Q: The target is an FZ domain-containing protein from Euacanthomorphacea: MCQGLSYNQTIVPNLLGHTSQREAVTRMSFFNSITQSVCSVDIRLFLCRVYAPECVAGQVRRPCRSFCENAKRACEGLMNSFGVSWPHELQCSSFSEDSCKSSNEPTKGENCSAWLHL

The starting nanobody, numbered sequentially along its chain, is: DVQLVESGGGLVNPGGSLRLSCAASGRILSRRAMGWFRQAPGKEREFVVAIFAGGLTLDAVSLEGRFTISRDNAKNTVYLQINSLRPEDTAVYYCASANSKSFDLLTRPDEYDYWGQGTLVTVSS

Folding the sequences together gives this model.
């Protein structure tokens, strides 16, 4: 799912609190049905930045709110056609408009690692 | 093997709230998807909410966010909070468990391999 991204360094815990890359990959299976849809590019890019966020010099980069909103706009209708709402844990209001490319909050040490489960 | 036992059903007035519990045997609750379904008389079993292994939650868009699932791993229990009850919410509510699935599969009753016996919720008209 997350192969061919513009980055190859990530950090755990991810933005949802998963403490290993194996766990993150397993939990991304929730979206398997969308990854083969017309909206798949937008949702894949967003999900990868949530489940395997970019890590630069020990700092996590969170996706912008606009990045979340693009994915939601592209894919929410398809999720609704299956009878379900956009996931509560992916509410776009939880993402800042100002921190599109990096968090100013440090993580512990320099714990960036290569994404090994792509 | 997993056994699921629902409780907390009963008679409530319209606009009221109710919390259902689903106690699980075995230590698999935190590693599985857990869902709530309901079945009104003469209707098919209907998806309500689910919690995915990893904590992500999903609710039926038709229920307008009035139904909230939560999980207490220490008690091996999931809960269903039902708010703003309406007469059309009258149904038997079932707790169910499945392996990790994508969101479209978690809405399908046939994707769940363990089921409770159900608890009746009646909303007076």
């Amino acid at each position: 799912m997350c192969q061919g991204l513009s980055y190859n360094q990530t950090i755990v815990p991810n933005l949802l609190g998963h403490t290993s890359q194996r766990e993150a990959v397993t939990r991304m299976s929730f979206f398997n049905s969308i990854t083969q849809s017309v909206c798949s590019v937008d949702i894949r890019l967003f999900l990868c930045r949530v489940y395997a966020p970019e890590c630069v010099a020990g700092q996590v980069r969170r996706p912008c709110r606009s990045f979340c909103e693009n994915a939601k706009r592209a894919c929410e209708g398809l999720m609704n056609s299956f009878g379900v709402s956009w996931p509560h844990e992916l509410q776009c209001s939880s993402f800042s408009e100002d921190s599109c490319k990096s968090s100013n909050e440090p993580t512990k040490g320099e714990n960036c690692s290569a994404w090994l489960h792509l | 093997d997993v056994q699921l036992v629902e409780s907390g059903g009963g008679l409530v007035n319209p606009g009221g709230s109710l919390r259902l519990s689903c106690a699980a045997s075995g230590r698999i609750l935190s590693r599985r998807a857990m869902g709530w379904f309901r079945q009104a008389p003469g209707k098919e079993r209907e998806f309500v909410v689910a919690i995915f292994a990893g904590g992500l939650t999903l609710d039926a868009v038709s229920l307008e966010g009035r139904f909230t699932i939560s999980r207490d791993n220490a008690k091996n229990t999931v809960y269903l909070q039902i708010n703003s009850l309406r007469p059309e919410d009258t149904a038997v509510y079932y707790c169910a468990s499945a392996n990790s699935k994508s969101f479209d599969l978690l809405t399908r009753p046939d994707e769940y391999d363990y089921w409770g016996q159900g608890t009746l919720v009646t909303v007076s008209s």

Where do they meet?

A: The site includes the target's helical residues F30, F31, S33, I34, M79 and F82, and its loop stretch from G83 to L90. All structures and binding outcomes here are computed, not measured. Each design is compared with the reference, the best so far, initially the starting nanobody.

Q: In the binder's CDR3, F103 contacts target F30, I34, M79, F82 and V84 and hydrogen-bonds to F30, backbone to backbone. Should F103D go into affinity maturation?

A: No; predicted binding drops sharply, with no reliable pose. Aspartate probably strands a charge in a hydrophobic pocket.

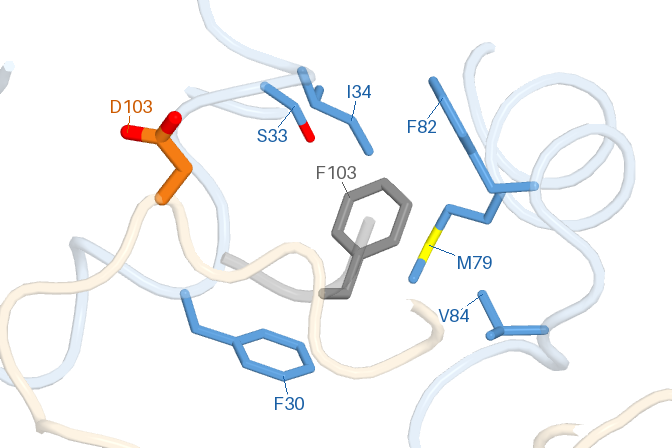
F103D overlaid on the earlier pose near target F30, I34 and M79, with the old side chain gray, the new orange and target residues blue. These views use one predicted model apiece and draw its polar contacts as dashes; a bond that most other predictions lack is treated as absent in the text.

Q: In CDR2, G55 grazes target E89, while L58 rests against target F30 and V84. How does G55A with L58Q look?

A: Very poor; modelled binding deteriorates greatly and the pose is uncertain. Glutamine may be too polar for those neighbours, though neither change is isolated.

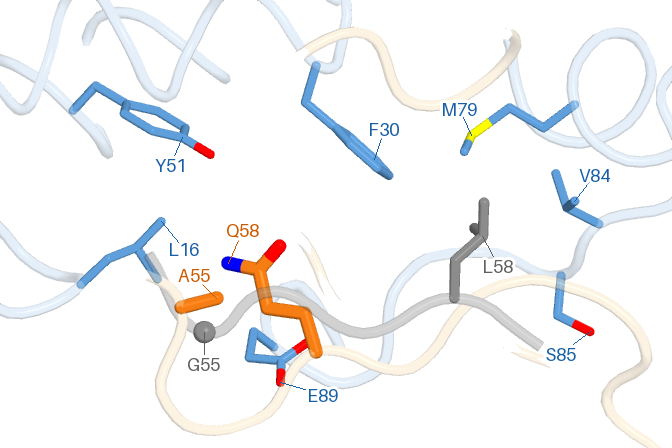
L58Q and G55A overlaid on the earlier pose near target F30, V84 and E89.

Q: Binder L56 touches target F30, F31, P87 and E89. Does L56H, with G55T beside E89, strengthen binding?

A: No; predicted binding roughly matches the reference, which stays. H56 hydrogen-bonds to target Y51 and E89 but leaves F31 and P87, and T55 still only grazes E89. Binder F47 and T57 lose contacts, so gains and losses may cancel.

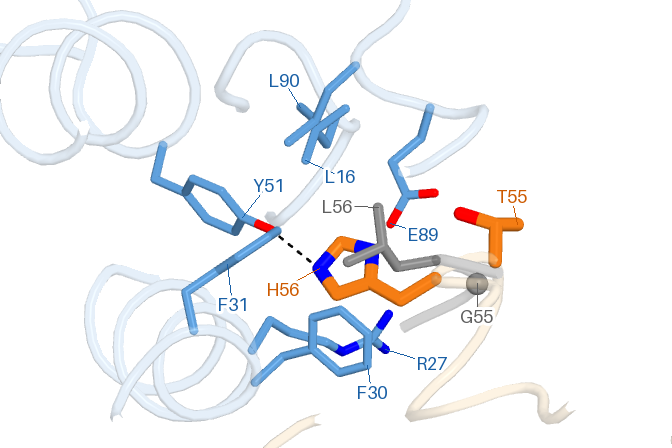
L56H and G55T near target F30, Y51 and E89.

Q: Suppose L56H alone replaced that leucine against target F30 and F31. Would the nanobody become a poorer binder?

A: Yes, a poorer one in the model, without a dependable pose. Histidine seems a weaker fit here, which T55 may have offset in the pair.

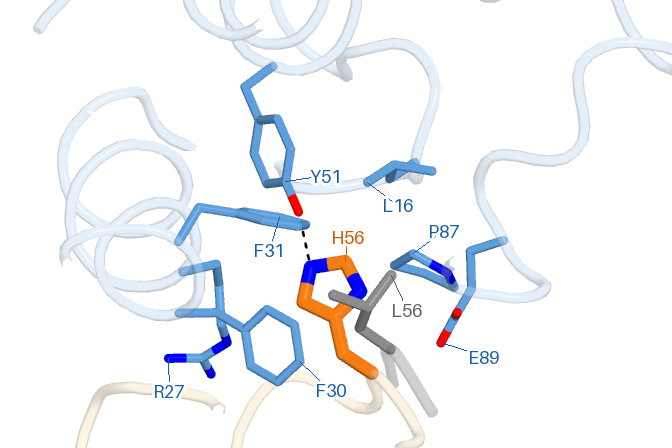
L56H near target F30, F31 and P87.

Q: Binder T57 hydrogen-bonds to target E89, while binder D104 hydrogen-bonds to target S33 and touches F82. Should T57V with D104G go forward?

A: No; predicted binding suffers badly and no clear pose emerges. Both changes remove hydrogen-bonding side chains, so either could be responsible.

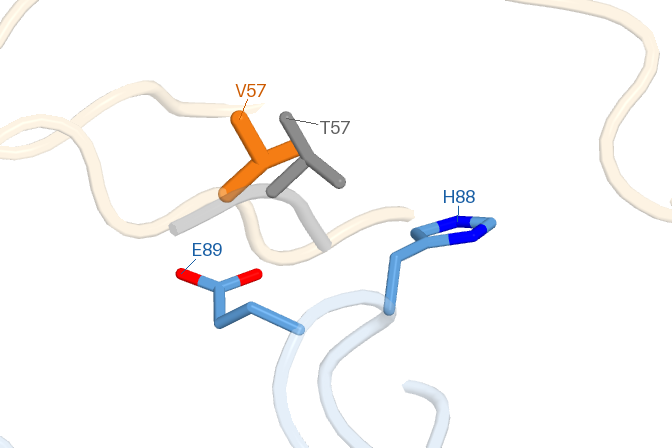
T57V beside target H88 and E89.

Q: How does F103R look, replacing the ring among target F30, I34 and M79?

A: Poor; computed binding deteriorates and the placement is unreliable. Arginine's long carbon chain might explain a smaller loss than with aspartate, but its charge probably still suits the pocket badly.

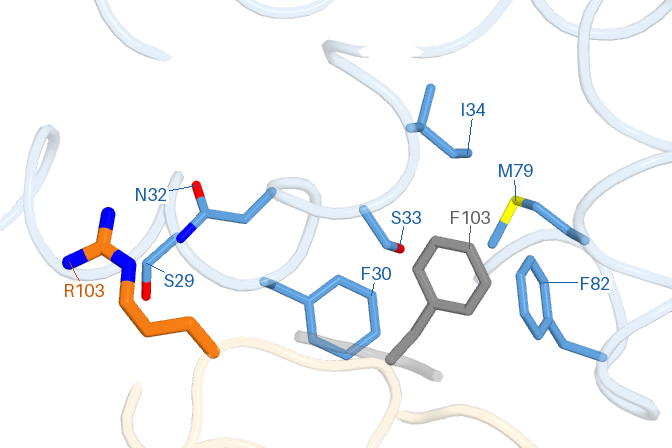
F103R overlaid on the earlier pose near target F30, I34 and F82.

Q: Does F103I, in that same pocket, bring stronger binding?

A: No; predicted binding is about level, and F103 stays. The nanobody sits differently, with I103 against target F30, V84 and P87. Hydrophobic character seems to matter, though isoleucine does not reproduce the ring's fit.

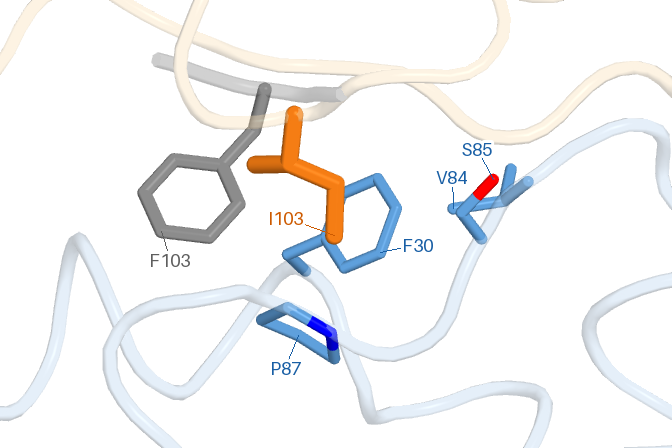
F103I near target F30, V84 and P87, with the old binder overlaid on the new pose.

Q: Binder D59 pairs backbones with target S85, and binder S102 touches target F30. Would D59G with S102D make a poorer binder?

A: Yes, much poorer by prediction, with no settled pose. Glycine might loosen the backbone pairing, or the charge might sit badly beside F30.

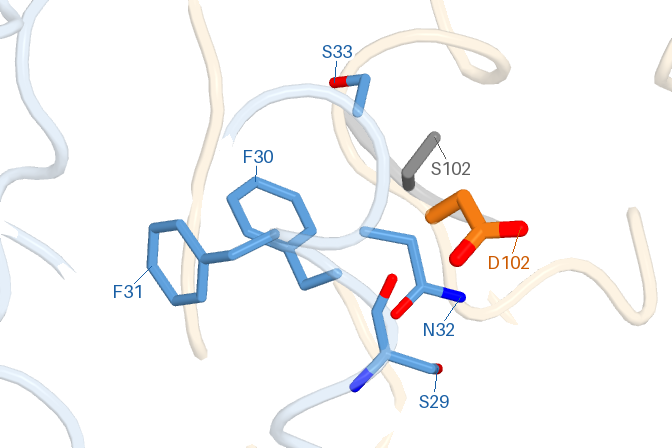
S102D overlaid on the earlier pose near target S29, F30 and N32.

Q: Should L58I with D104P advance, altering the binder's contacts with target F30 and V84, and with S33 and F82?

A: No; modelled binding falls steeply, leaving the pose unresolved. Isoleucine branches nearer the backbone, while proline constrains the loop and removes the hydrogen-bonding carboxylate. Either could hurt.

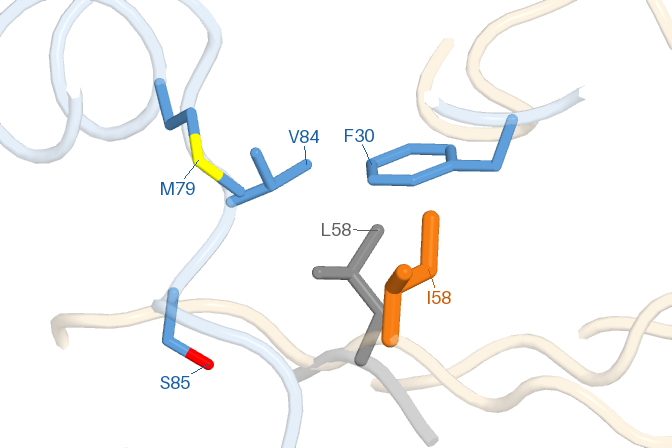
L58I near target F30, M79 and V84.

Q: How does L58I look with D104G instead, at those same contacts?

A: Very poor; predicted binding again drops heavily, without a trustworthy pose. Every design replacing D104 fares badly, suggesting its bond to target S33 matters, but each carries a second change.

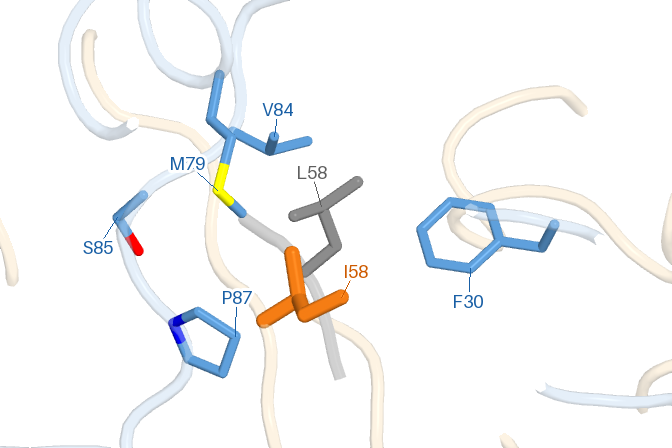
L58I near target F30, V84 and P87.

Q: Binder G54 only brushes target H18 and R27. Does G54S strengthen binding?

A: No, computed binding weakens and the pose is doubtful. Such faint contacts explain little; the loop may need glycine's backbone freedom.

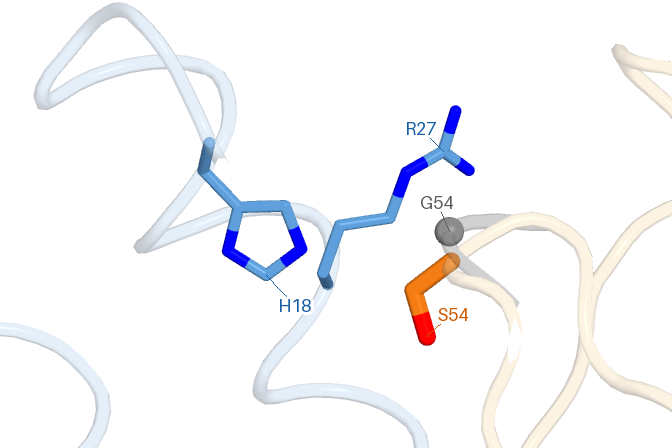
G54S beside target H18 and R27.

Q: Suppose D59L were present, where the binder's backbone bonds to target S85. Would binding be poorer?

A: Yes, predicted binding is poorer, with no firm pose. Leucine retains the backbone groups, so aspartate's side chain probably contributes too, perhaps by steadying the loop.

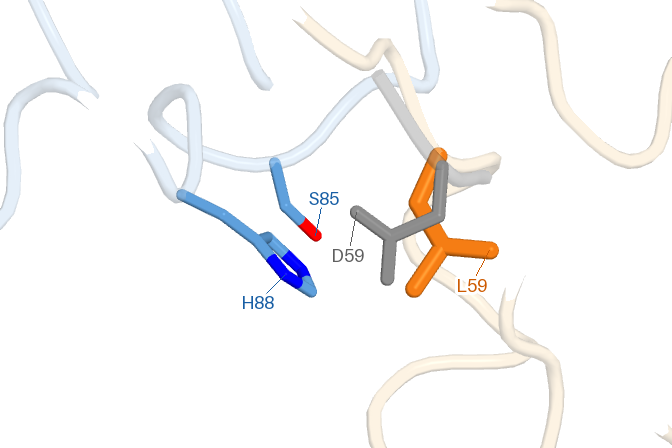
D59L overlaid on the earlier pose near target S85 and H88.

Q: Binder G55 skims target E89, and binder S102 lies against target F30. Should G55S with S102F go into affinity maturation?

A: Yes; the pair is predicted to boost binding and becomes the reference. F102 lies against target S29 and N32, while S55 brushes H18 and E89. Binder F47, L58 and D104 each shed a contact. The ring may cover more helix surface, but neither change can be credited alone.

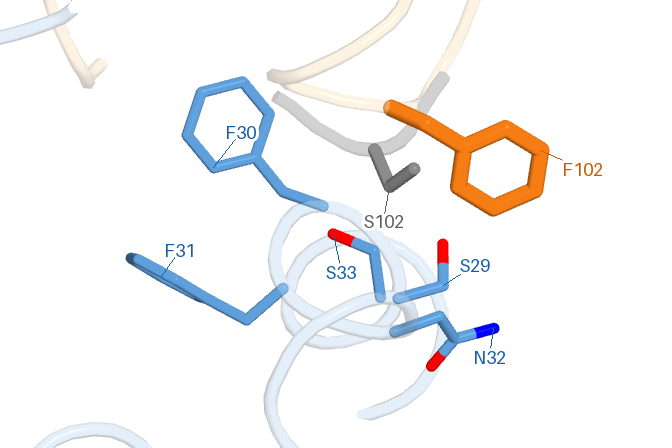
S102F near target S29, F30 and N32.

Q: In this reference, CDR2's F52 leans on target F30. How does F52L look?

A: Promising: modelled binding improves, so it is carried forward. L52 still touches target F30, and binder L56 gains contact with target P87. A smaller side chain may let the loop settle better.

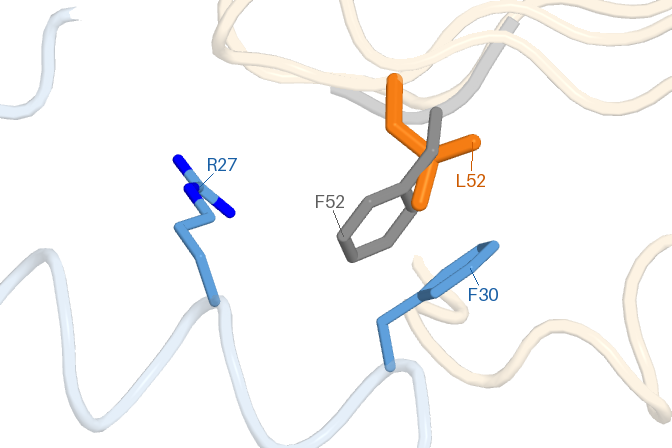
F52L near target R27 and F30.

Q: Does L52D, replacing that leucine against target F30, bring stronger binding?

A: Yes, stronger binding is predicted, and this becomes the reference. D52 touches F30 too, so the contacts do not explain the gain. Position 52 apparently needs no large hydrophobic group.

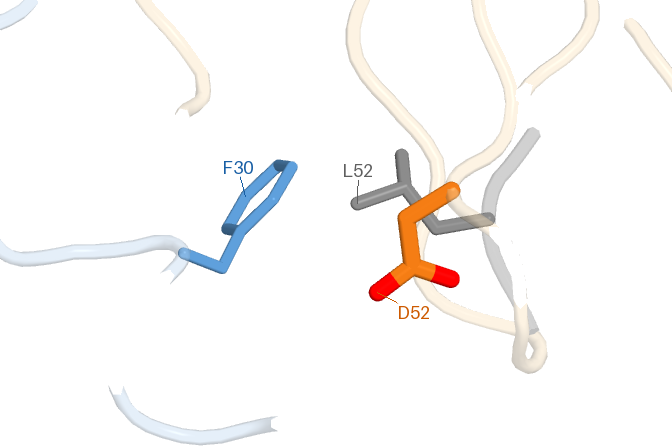
L52D beside target F30.

Q: Binder L58 now sits against target F30 and V84. Would L58F make a poorer binder?

A: Yes, a poorer one by prediction. F58 additionally reaches target F31, M79 and P87, but binder L56 loses target F30 and binder V61 loses target V84. Despite gains elsewhere, the ring may crowd its neighbours.

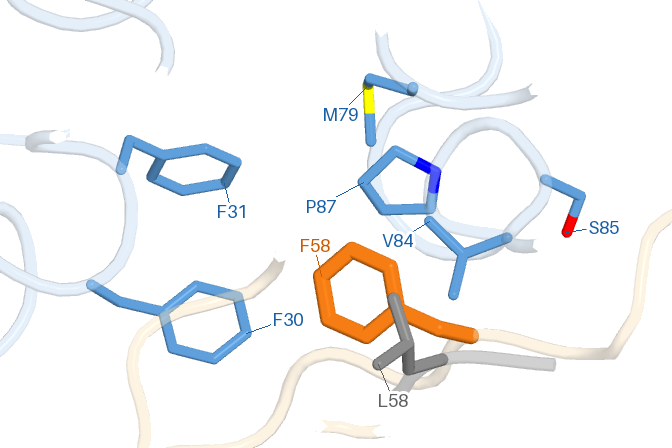
L58F among target F30, F31, M79, V84 and P87.

Q: Binder A53 now makes only glancing contact with target R27. Should A53S go forward?

A: It is optional; predicted binding seems unaffected, and the reference keeps alanine. S53 hydrogen-bonds to R27 through backbone and side chain, perhaps merely replacing bonds to water.

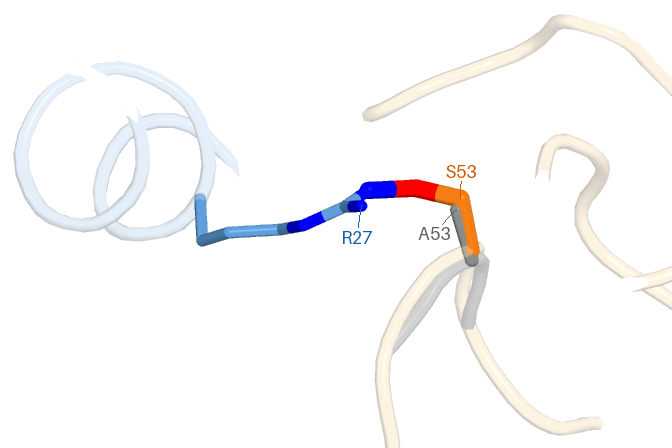
A53S beside target R27.

Q: How does L58F, at target F30 and V84, look alongside CDR3's P109R, where proline has no lasting target contact?

A: Poor; computed binding deteriorates. R109 makes no lasting contact either, while F58 spreads as before and binder L56 and V61 lose the same contacts. This resembles L58F alone, so the ring is the likelier cause.

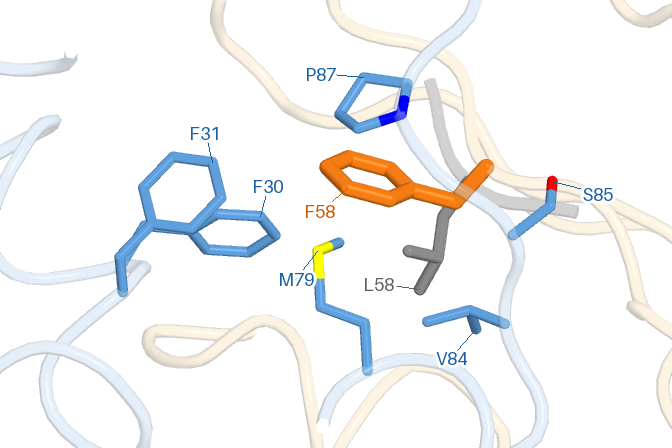
L58F near target F30, M79 and V84.

Q: Which design comes out best overall?

A: The one carrying F52D, G55S and S102F, predicted to bind far better than the start, with a confidently modelled interface: DVQLVESGGGLVNPGGSLRLSCAASGRILSRRAMGWFRQAPGKEREFVVAIDAGSLTLDAVSLEGRFTISRDNAKNTVYLQINSLRPEDTAVYYCASANSKFFDLLTRPDEYDYWGQGTLVTVSS

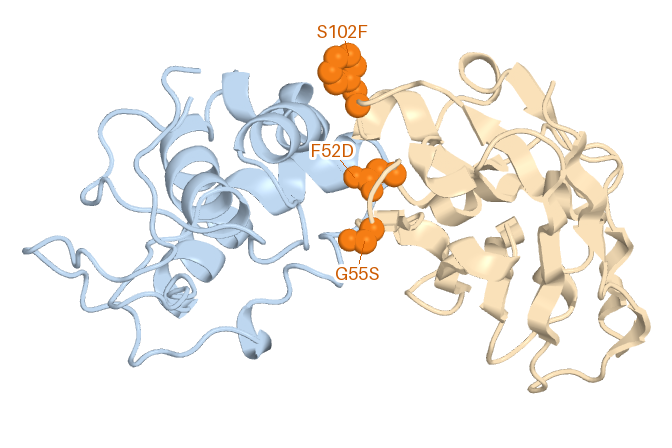
The final complex, with the target pale blue, the binder pale orange and side chains differing from the start as orange spheres.

Q: What does this target want from a binder?

A: The predictions favor a hydrophobic core around target F30 and V84. Binder F103 fills the pocket lined by I34, M79 and F82, flanked by leucines at 56 and 58. Around that core, the favored design hydrogen-bonds binder T57 to target E89, D104 to S33, and the backbones of D59 and V61 to S85 and G83. The predictions also favor aspartate at binder position 52, glycine at 54, and F102 together with S55.

They disfavor charge at binder position 103, extra bulk at 58, leucine at 59 and histidine alone at 56. Replacing D104 looks risky, though that evidence comes only from paired changes. Extra contacts or hydrogen bonds do not by themselves mean better predicted binding.